Target, a low molecular weight protein arginine phosphatase from Alicyclobacillus: MQILFVCTGNTCRSPMAAALARHHAAIHGLDATIDSAGIYAVPGQPMTPLATDALIRRHVVVPQHNSKPVSPSLISDADFIFTMTTSHKADLLREFPGAAGKTYTLREFVEGGAAGDVPDPFGGPAEVYEACADALNSVVEQLIRKLAEEQGR

Starting minibinder, 92 residues: QRRLSPEEVLRFAMRIMERFFERARERGDRRGERRAREFLRAMRRIPGMSRRERERLFRRIRRALRRRGRDDREEALRHILYLLARAFLRDR

The two are predicted to dock like this:
């Protein structure tokens, strides 16, 4: 199973979501390859320091992360694509319309249609990153548990 | 992989702004079109600027982004500005 998390720059939300997903996959026994990318990413950039701090505080392994843009191969290889916002989903499907059947806004997929977007913490203080990490941790754990149940049946 | 040079970072940033321009044009968003065009023009000048001129430019853009807000295009611009400042103001 291949899972792709997508945000804007691939330095905050999507690499945090991927790290949290790997953490929960190990706990809940999901056999998955988990990756992240950005719709508007400059390649080769690390996670922002506040995003890494948020993972450290939650005892989640901080990856050796290098940002990358969404690409045809990443889209083709993914079984599931989870975007942070509905605007991300619209932008991605405009460039990759063939991915419509496997692309979801993360919170709407897990929590239902009125759940909304994962807001961008970038440029905010540590408290905003912590709140973002808490929200991602909750929704990503629910996602991983659901996918692990489906895989193990 | 390999680290990008400041000029490579700028080149990718300008491609991202061109995508914003195209989208604003397709939507009939004249304000977004003007903003994207202004940022592209400013970005093209960065290599020829002094460090002091770059600091002044990035400070001005950062302030404008704080006032305007919270949509997804402003997210991308904040990320781009951070990367450009890191590439062109930090030489260590």
């Amino acid at each position: 199973m291949q899972i792709l998390f997508v945000c804007t720059g691939n330095t905050c939300r999507s690499p945090m979501a991927a790290a949290l997903a790997r953490h929960h996959a190990a706990i809940h026994g999901l056999d998955a390859t988990i990756d992240s990318a950005g719709i508007y990413a400059v390649p080769g950039q690390p996670m922002t320091p506040l995003a890494t701090d948020a993972l450290i505080r939650r005892h989640v392994v901080v990856p050796q992360h290098n940002s990358k843009p969404v690409s045809p191969s990443l889209i083709s290889d993914a079984d599931f694509i989870f975007t942070m916002t509905t605007s991300h989903k619209a932008d991605l499907l405009r460039e990759f319309p063939g991915a419509a059947g496997k692309t979801y806004t993360l919170r709407e997929f897990v929590e239902g249609g009125a759940a909304g977007d994962v807001p961008d913490p970038f440029g905010g203080p540590a408290e905003v990153y912590e709140a973002c990490a808490d929200a991602l941790n909750s929704v990503v754990e629910q996602l991983i548990r659901k996918l692990a149940e489906e895989q193990g049946r | 992989q390999r680290r990008l040079s400041p000029e490579e970072v700028l080149r990718f940033a300008m491609r991202i702004m061109e995508r914003f321009f195209e989208r604003a044009r397709e939507r009939g968003d004249r304000r977004g079109e003007r903003r994207a065009r202004e940022f592209l023009r400013a970005m093209r000048r960065i290599p020829g600027m002094s460090r002091r001129e770059r600091e002044r430019l990035f400070r001005r853009i950062r302030r404008a982004l704080r006032r305007r807000g919270r949509d997804d295009r402003e997210e991308a611009l904040r990320h781009i500005l951070y990367l450009l400042a890191r590439a062109f103001l930090r030489d260590r």

The site is mostly loops. Helix 1 of the binder lies along the target's Ile39 to Pro43 and reaches a charged helical patch at Asp91, Arg94 and Glu95. Helix 4 faces the target's Thr8, Arg13, Asp120 and Phe122.

All structures and binding effects here are predictions, not experimental findings. Each round changes the best design so far, called the reference, and is compared with it.

## Round 1: Phe12Ser

Phe12, in the binder's helix 1, rests against the target's Val42 and Pro43. Set against the reference, Phe12Ser is predicted to match it, so Phe12 stays.

Serine keeps only the Val42 contact. The binder's Leu4 and Arg19 also lose contacts, while its Ile16 picks up Val42. The large ring appears dispensable, perhaps because neighbouring side chains can cover this patch.

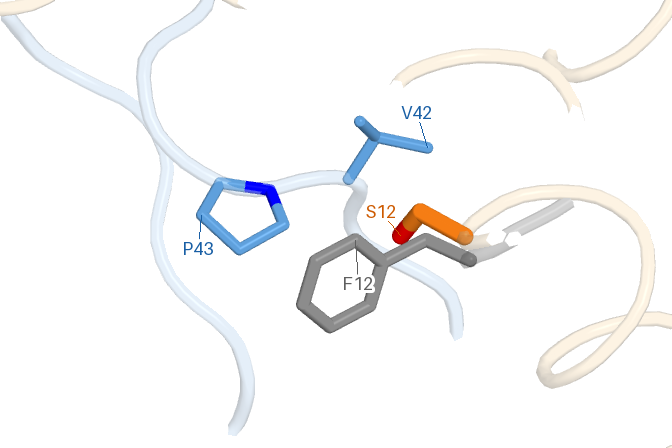
Phe12Ser with target Val42 and Pro43, showing the old side chain in gray, the new one in orange and target residues in blue. Throughout, dashed lines are the polar contacts of just the one model drawn; the text follows the consensus of the predictions, so the two can differ.

## Round 2: Phe20Arg

Further along helix 1, Phe20 touches the target's Tyr40. Carrying Phe20Arg, the binder is expected to bind like the reference, which stays unchanged.

Arginine still lies against Tyr40. Its long aliphatic stem and flat guanidinium group can both sit on an aromatic ring, which may let it stand in for phenylalanine.

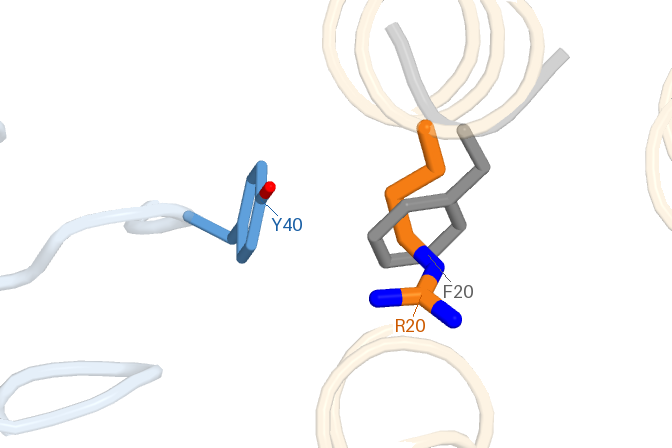
Phe20Arg beside target Tyr40.

## Round 3: Phe12Ile

Phe12Ile puts a branched aliphatic side chain where the ring meets the target's Val42 and Pro43. The predicted effect on binding is harmful, and the change is dropped.

Isoleucine touches both residues, although the binder's Leu4 loses Pro43 and its Arg27 replaces Arg23 as the partner of target Asp91. The contacts don't explain why serine is tolerated and isoleucine is not. One possibility is that beta branching fits this helical position poorly.

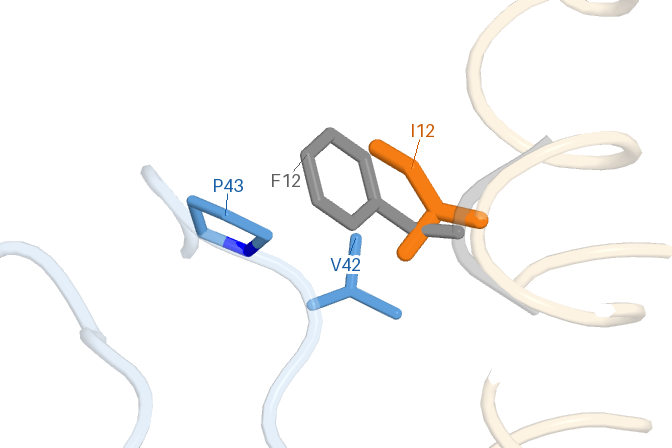
Phe12Ile with target Val42 and Pro43.

## Round 4: Ile16Met

The binder's Ile16, also in helix 1, leans on the target's Tyr40. Ile16Met comes out level with the reference in predicted binding and is not kept.

Methionine reaches Ala41 as well as Tyr40, and the binder's Arg78 gains a salt bridge to target Asp120. However, binder Arg19 loses its hold on Ile39 and Tyr40, and Arg23 loses its salt bridge. A flexible hydrophobic chain seems to fit here without a net gain.

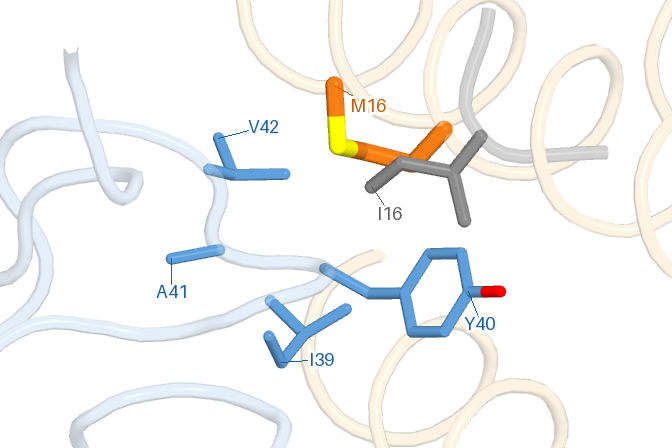
Ile16Met with target Ile39, Tyr40, Ala41 and Val42.

## Round 5: Glu75Leu

Glu75, in the binder's helix 4, hydrogen bonds to the target's Thr8 and forms a salt bridge with Arg13, while sitting against the like-charged Asp120. With Glu75Leu, the binder is modelled to bind worse than the reference, so Glu75 stays.

Leucine touches only Asp120, and the binder's His79 loses its hydrogen bond to that residue. The carboxylate's polar interactions are probably worth more than any repulsion it brings.

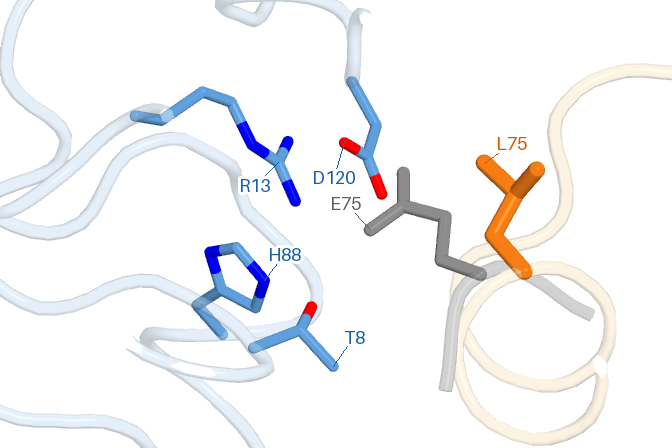
Glu75Leu with target Thr8, Arg13, His88 and Asp120.

## Round 6: Arg19Trp

From helix 1, the binder's Arg19 hydrogen bonds to the backbone of target Ile39, lies against Tyr40 and pairs with Glu95. Arg19Trp is very harmful to predicted binding and is discarded.

The variant has no reliable modelled position on the target, so there are no new contacts to read. Arginine links a loop and a helix of the target, and a rigid, uncharged indole probably cannot do the same.

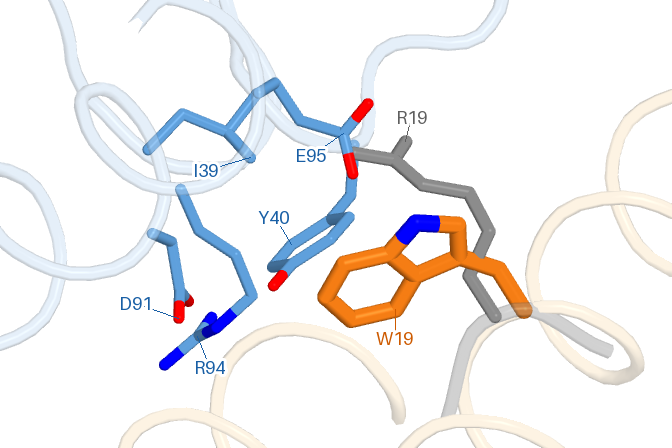
Arg19Trp with target Ile39, Tyr40, Asp91, Arg94 and Glu95.

## Round 7: Glu75Trp

Glu75Trp puts a large aromatic group in place of the carboxylate that meets the target's Thr8 and Arg13. The variant is predicted to underperform the reference and is set aside.

Tryptophan touches Thr8, Gly9, Asp120 and Phe122, and hydrogen bonds to Asp120. As with leucine, though, the Arg13 salt bridge, the Thr8 hydrogen bond and the bond from binder His79 to Asp120 all disappear. Extra packing apparently cannot replace that polar network.

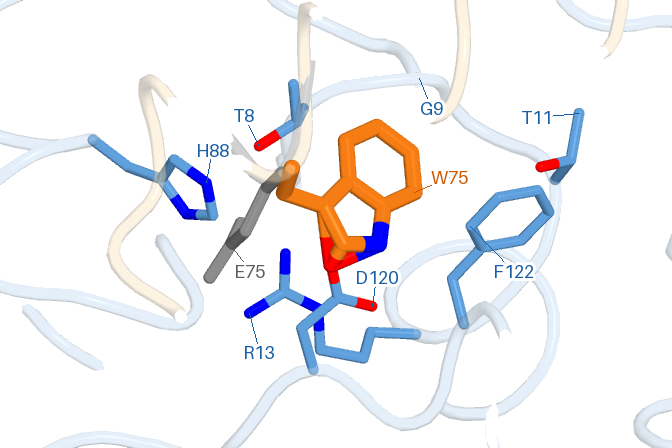
Glu75Trp with target Thr8, Gly9, Thr11, Arg13, His88, Asp120 and Phe122.

## Round 8: Leu4Pro and Glu75Pro

Leu4, in the binder's N-terminal loop, touches the target's Pro43, and Glu75 engages Thr8 and Arg13. Carrying both Leu4Pro and Glu75Pro, the binder is expected to bind far worse than the reference, and neither is kept.

No dependable complex emerges. Proline at 75 removes the carboxylate and could distort helix 4, but this round alone cannot separate the two changes.

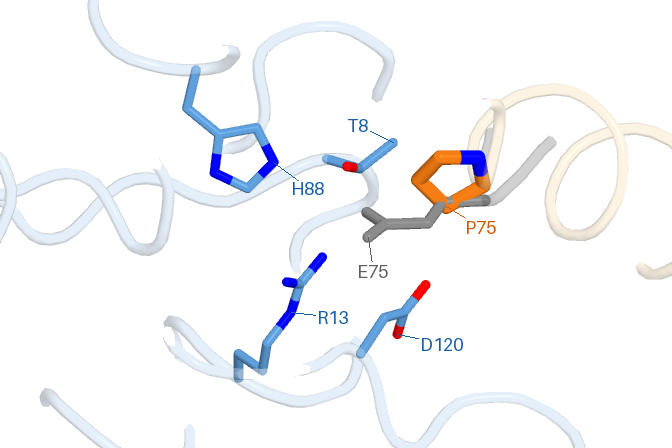
Glu75Pro with target Thr8, Arg13, His88 and Asp120.

## Round 9: Ile16Leu

Ile16Leu moves the branch point of the binder side chain resting on target Tyr40. For predicted binding the change is beneficial, and this design becomes the reference.

Leucine touches Tyr40 and Ala41. Elsewhere, binder Arg78 pairs with Asp120 and His79 reaches Thr8, while Arg19 loses its Ile39 and Tyr40 contacts. Methionine produced much the same pattern without a gain, so contacts explain little. Leucine may simply combine a good helical preference with a less flexible side chain.

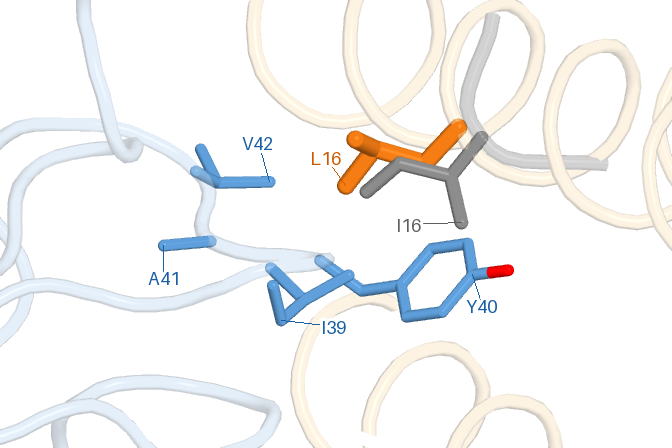
Ile16Leu with target Ile39, Tyr40, Ala41 and Val42.

## Round 10: Leu83His

The binder's Leu83, in helix 4, sits against the target's Val42 and Gln45. Leu83His is predicted to outperform the reference and is carried forward alongside Leu16.

Histidine keeps both partners. Around it, binder Leu16 takes up Val42 as Phe12 lets go, His79 reaches Gly9, and Ile80 meets Tyr40. A flat, partly polar ring may suit a spot shared by valine and glutamine, and may help the neighbours settle.

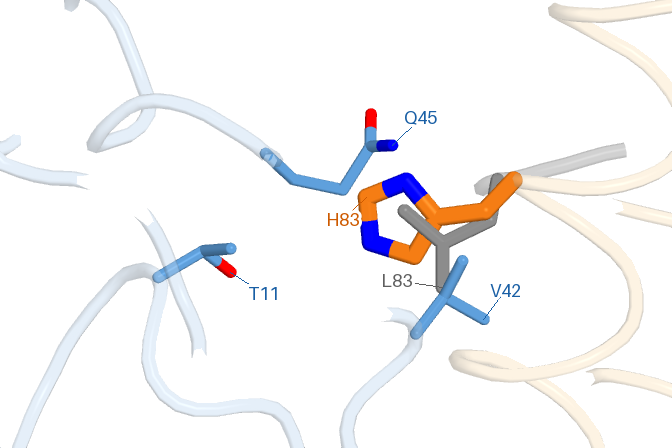
Leu83His with target Thr11, Val42 and Gln45.

## Round 11: Phe20Leu

Phe20Leu swaps the binder ring touching target Tyr40 for an aliphatic group. This binder is computed to bind like the reference, so Phe20 remains.

Leucine keeps the Tyr40 contact, although binder Ile80 loses its own. Taken with the arginine result, this suggests position 20 need not be aromatic.

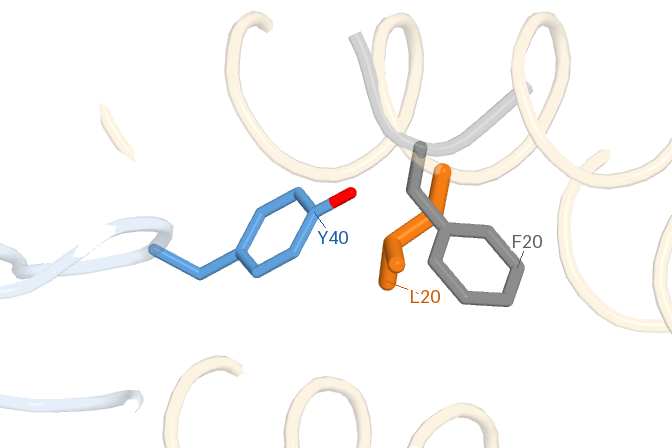
Phe20Leu beside target Tyr40.

## Round 12: Leu16Lys

The binder's Leu16 now contacts both Tyr40 and Val42 of the target. Leu16Lys does severe harm to predicted binding and is rejected.

Lysine keeps Tyr40 but loses Val42, and a new contact between binder Arg78 and target Phe122 does not make up for it. The likely cost is placing a charge, with no acidic partner, on a hydrophobic patch that accepts isoleucine, methionine and leucine.

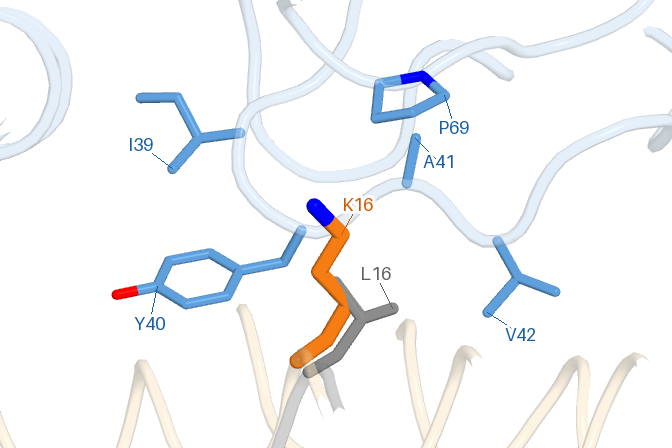
Leu16Lys with target Ile39, Tyr40, Ala41, Val42 and Pro69.

## Round 13: Phe39Tyr and Asp72Pro

The binder's Phe39, in helix 2, has no persistent contact with the target. Its Asp72, in the loop before helix 4, hydrogen bonds to target Ser87 and lies near the like-charged Asp117. Together, Phe39Tyr and Asp72Pro are predicted to beat the reference, and both are carried forward.

Neither new residue makes a lasting target contact, and binder Ile80 eases off Tyr40. Proline could stiffen the loop and relieve charge repulsion, while tyrosine could affect the binder's own fold. Neither is tested alone, so the credit belongs to the pair.

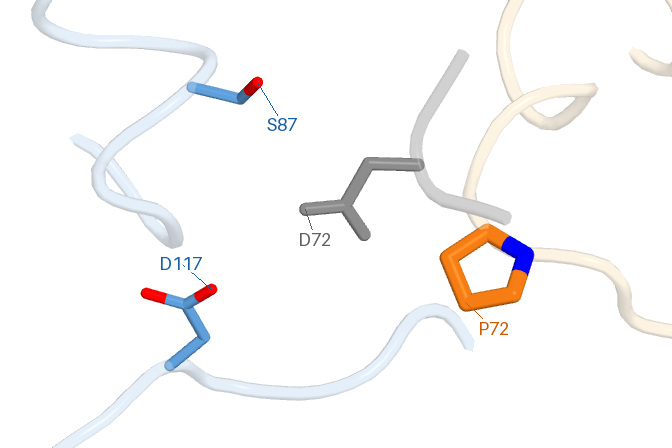
Asp72Pro with target Ser87 and Asp117.

## Round 14: Ile80Tyr

Ile80, in the binder's helix 4, only grazes the target's Tyr40. With Ile80Tyr, the binder is expected to bind much worse than the reference, so Ile80 stays.

The modelled complex is too uncertain to give contacts. A light touch need not mean spare room: tyrosine may crowd Tyr40 or disturb the packing of the binder's own helices.

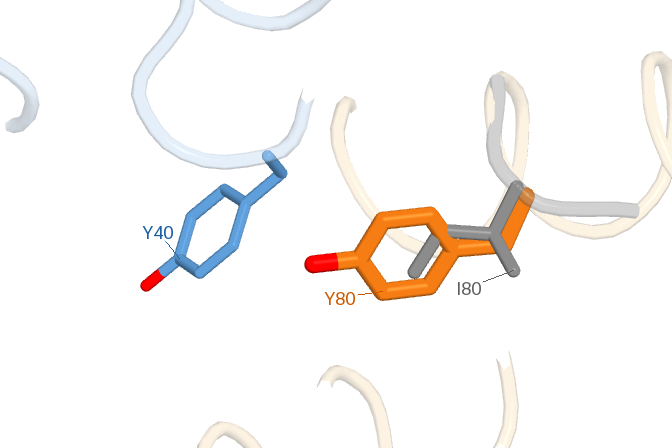
Ile80Tyr beside target Tyr40.

## Round 15: Phe20Leu

Phe20Leu is now tried with Tyr39 and Pro72 in place, where binder Phe20 still rests on target Tyr40. It makes no real difference to predicted binding and is not adopted.

Leucine again preserves the contact, with nothing shifting elsewhere. The same result in two backgrounds supports reading this position as tolerant.

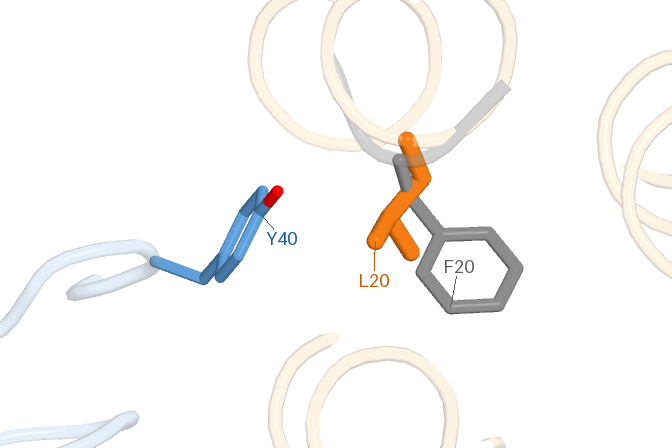
Phe20Leu next to target Tyr40.

## Round 16: Leu4Pro

Leu4Pro, this time alone, replaces the binder loop residue that touches target Pro43. The variant is predicted to match the reference, which keeps Leu4.

Proline touches the neighbouring Gly44 instead, suggesting an adaptable edge of the interface. That makes Glu75Pro the likelier cause of the loss in round 8, although the background has changed since.

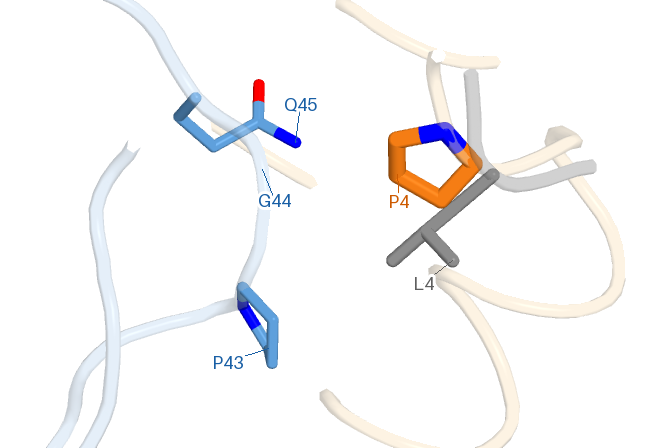
Leu4Pro with target Pro43, Gly44 and Gln45.

## Round 17: Tyr82Thr

The binder's Tyr82, in helix 4, lies against the target's Phe122. Carrying Tyr82Thr, the binder is modelled to bind about as well as the reference, and Tyr82 stays.

Threonine still touches Phe122, as binder Arg78 and His83 now do too. Ile80 regains Tyr40, while Arg19 loses the Ile39 hydrogen bond it had recovered. The neighbours may compensate for the missing ring.

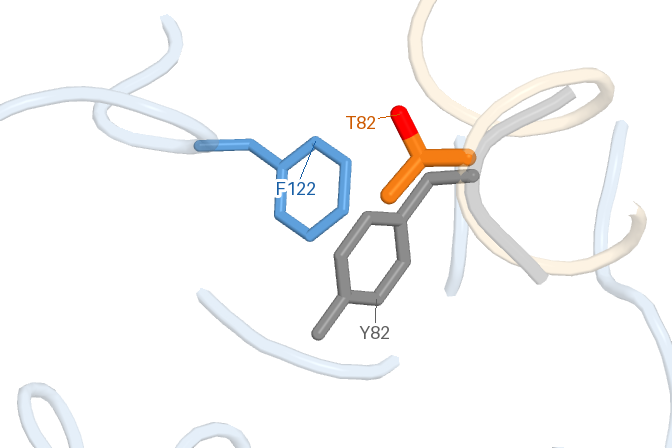
Tyr82Thr beside target Phe122.

## The design and the site

The best design is the one from round 13, carrying Ile16Leu, Phe39Tyr, Asp72Pro and Leu83His. It is predicted to bind far better than the start, with a confidently modelled interface.

Final sequence: QRRLSPEEVLRFAMRLMERFFERARERGDRRGERRAREYLRAMRRIPGMSRRERERLFRRIRRALRRRGRDPREEALRHILYHLARAFLRDR

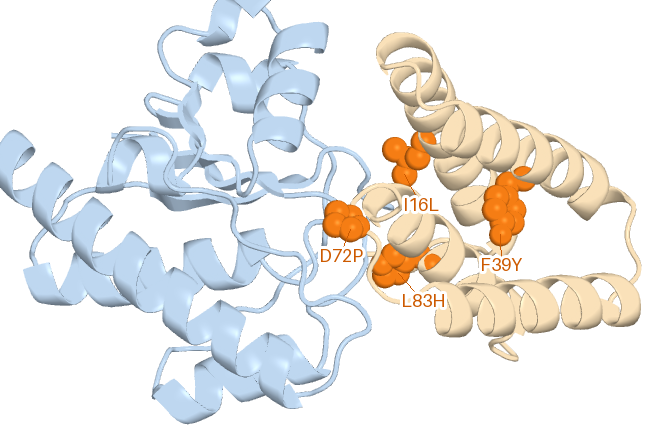
The whole final complex, with the target in pale blue, the binder in pale orange and side chains that differ from the start as orange spheres.

The predictions favor a binder that covers the target's Tyr40 and Val42 with a hydrophobic side chain at position 16, leucine being the best of those tried. They also favor polar anchors on either side. Arg19 links the target's Ile39 backbone to Glu95, and Glu75 meets Thr8, Arg13 and His88, with binder His79 bonding to Asp120 nearby. At position 83, histidine is preferred to leucine against Val42 and Gln45, and Tyr39 and Pro72 are favored as a pair.

Binder positions 4, 20 and 82 appear more forgiving, and position 12 accepts serine but not isoleucine. The predictions argue against lysine at 16, against trading Arg19 or Glu75 for hydrophobic bulk, and against a large ring at 80. Proline within helix 4 is probably best avoided too.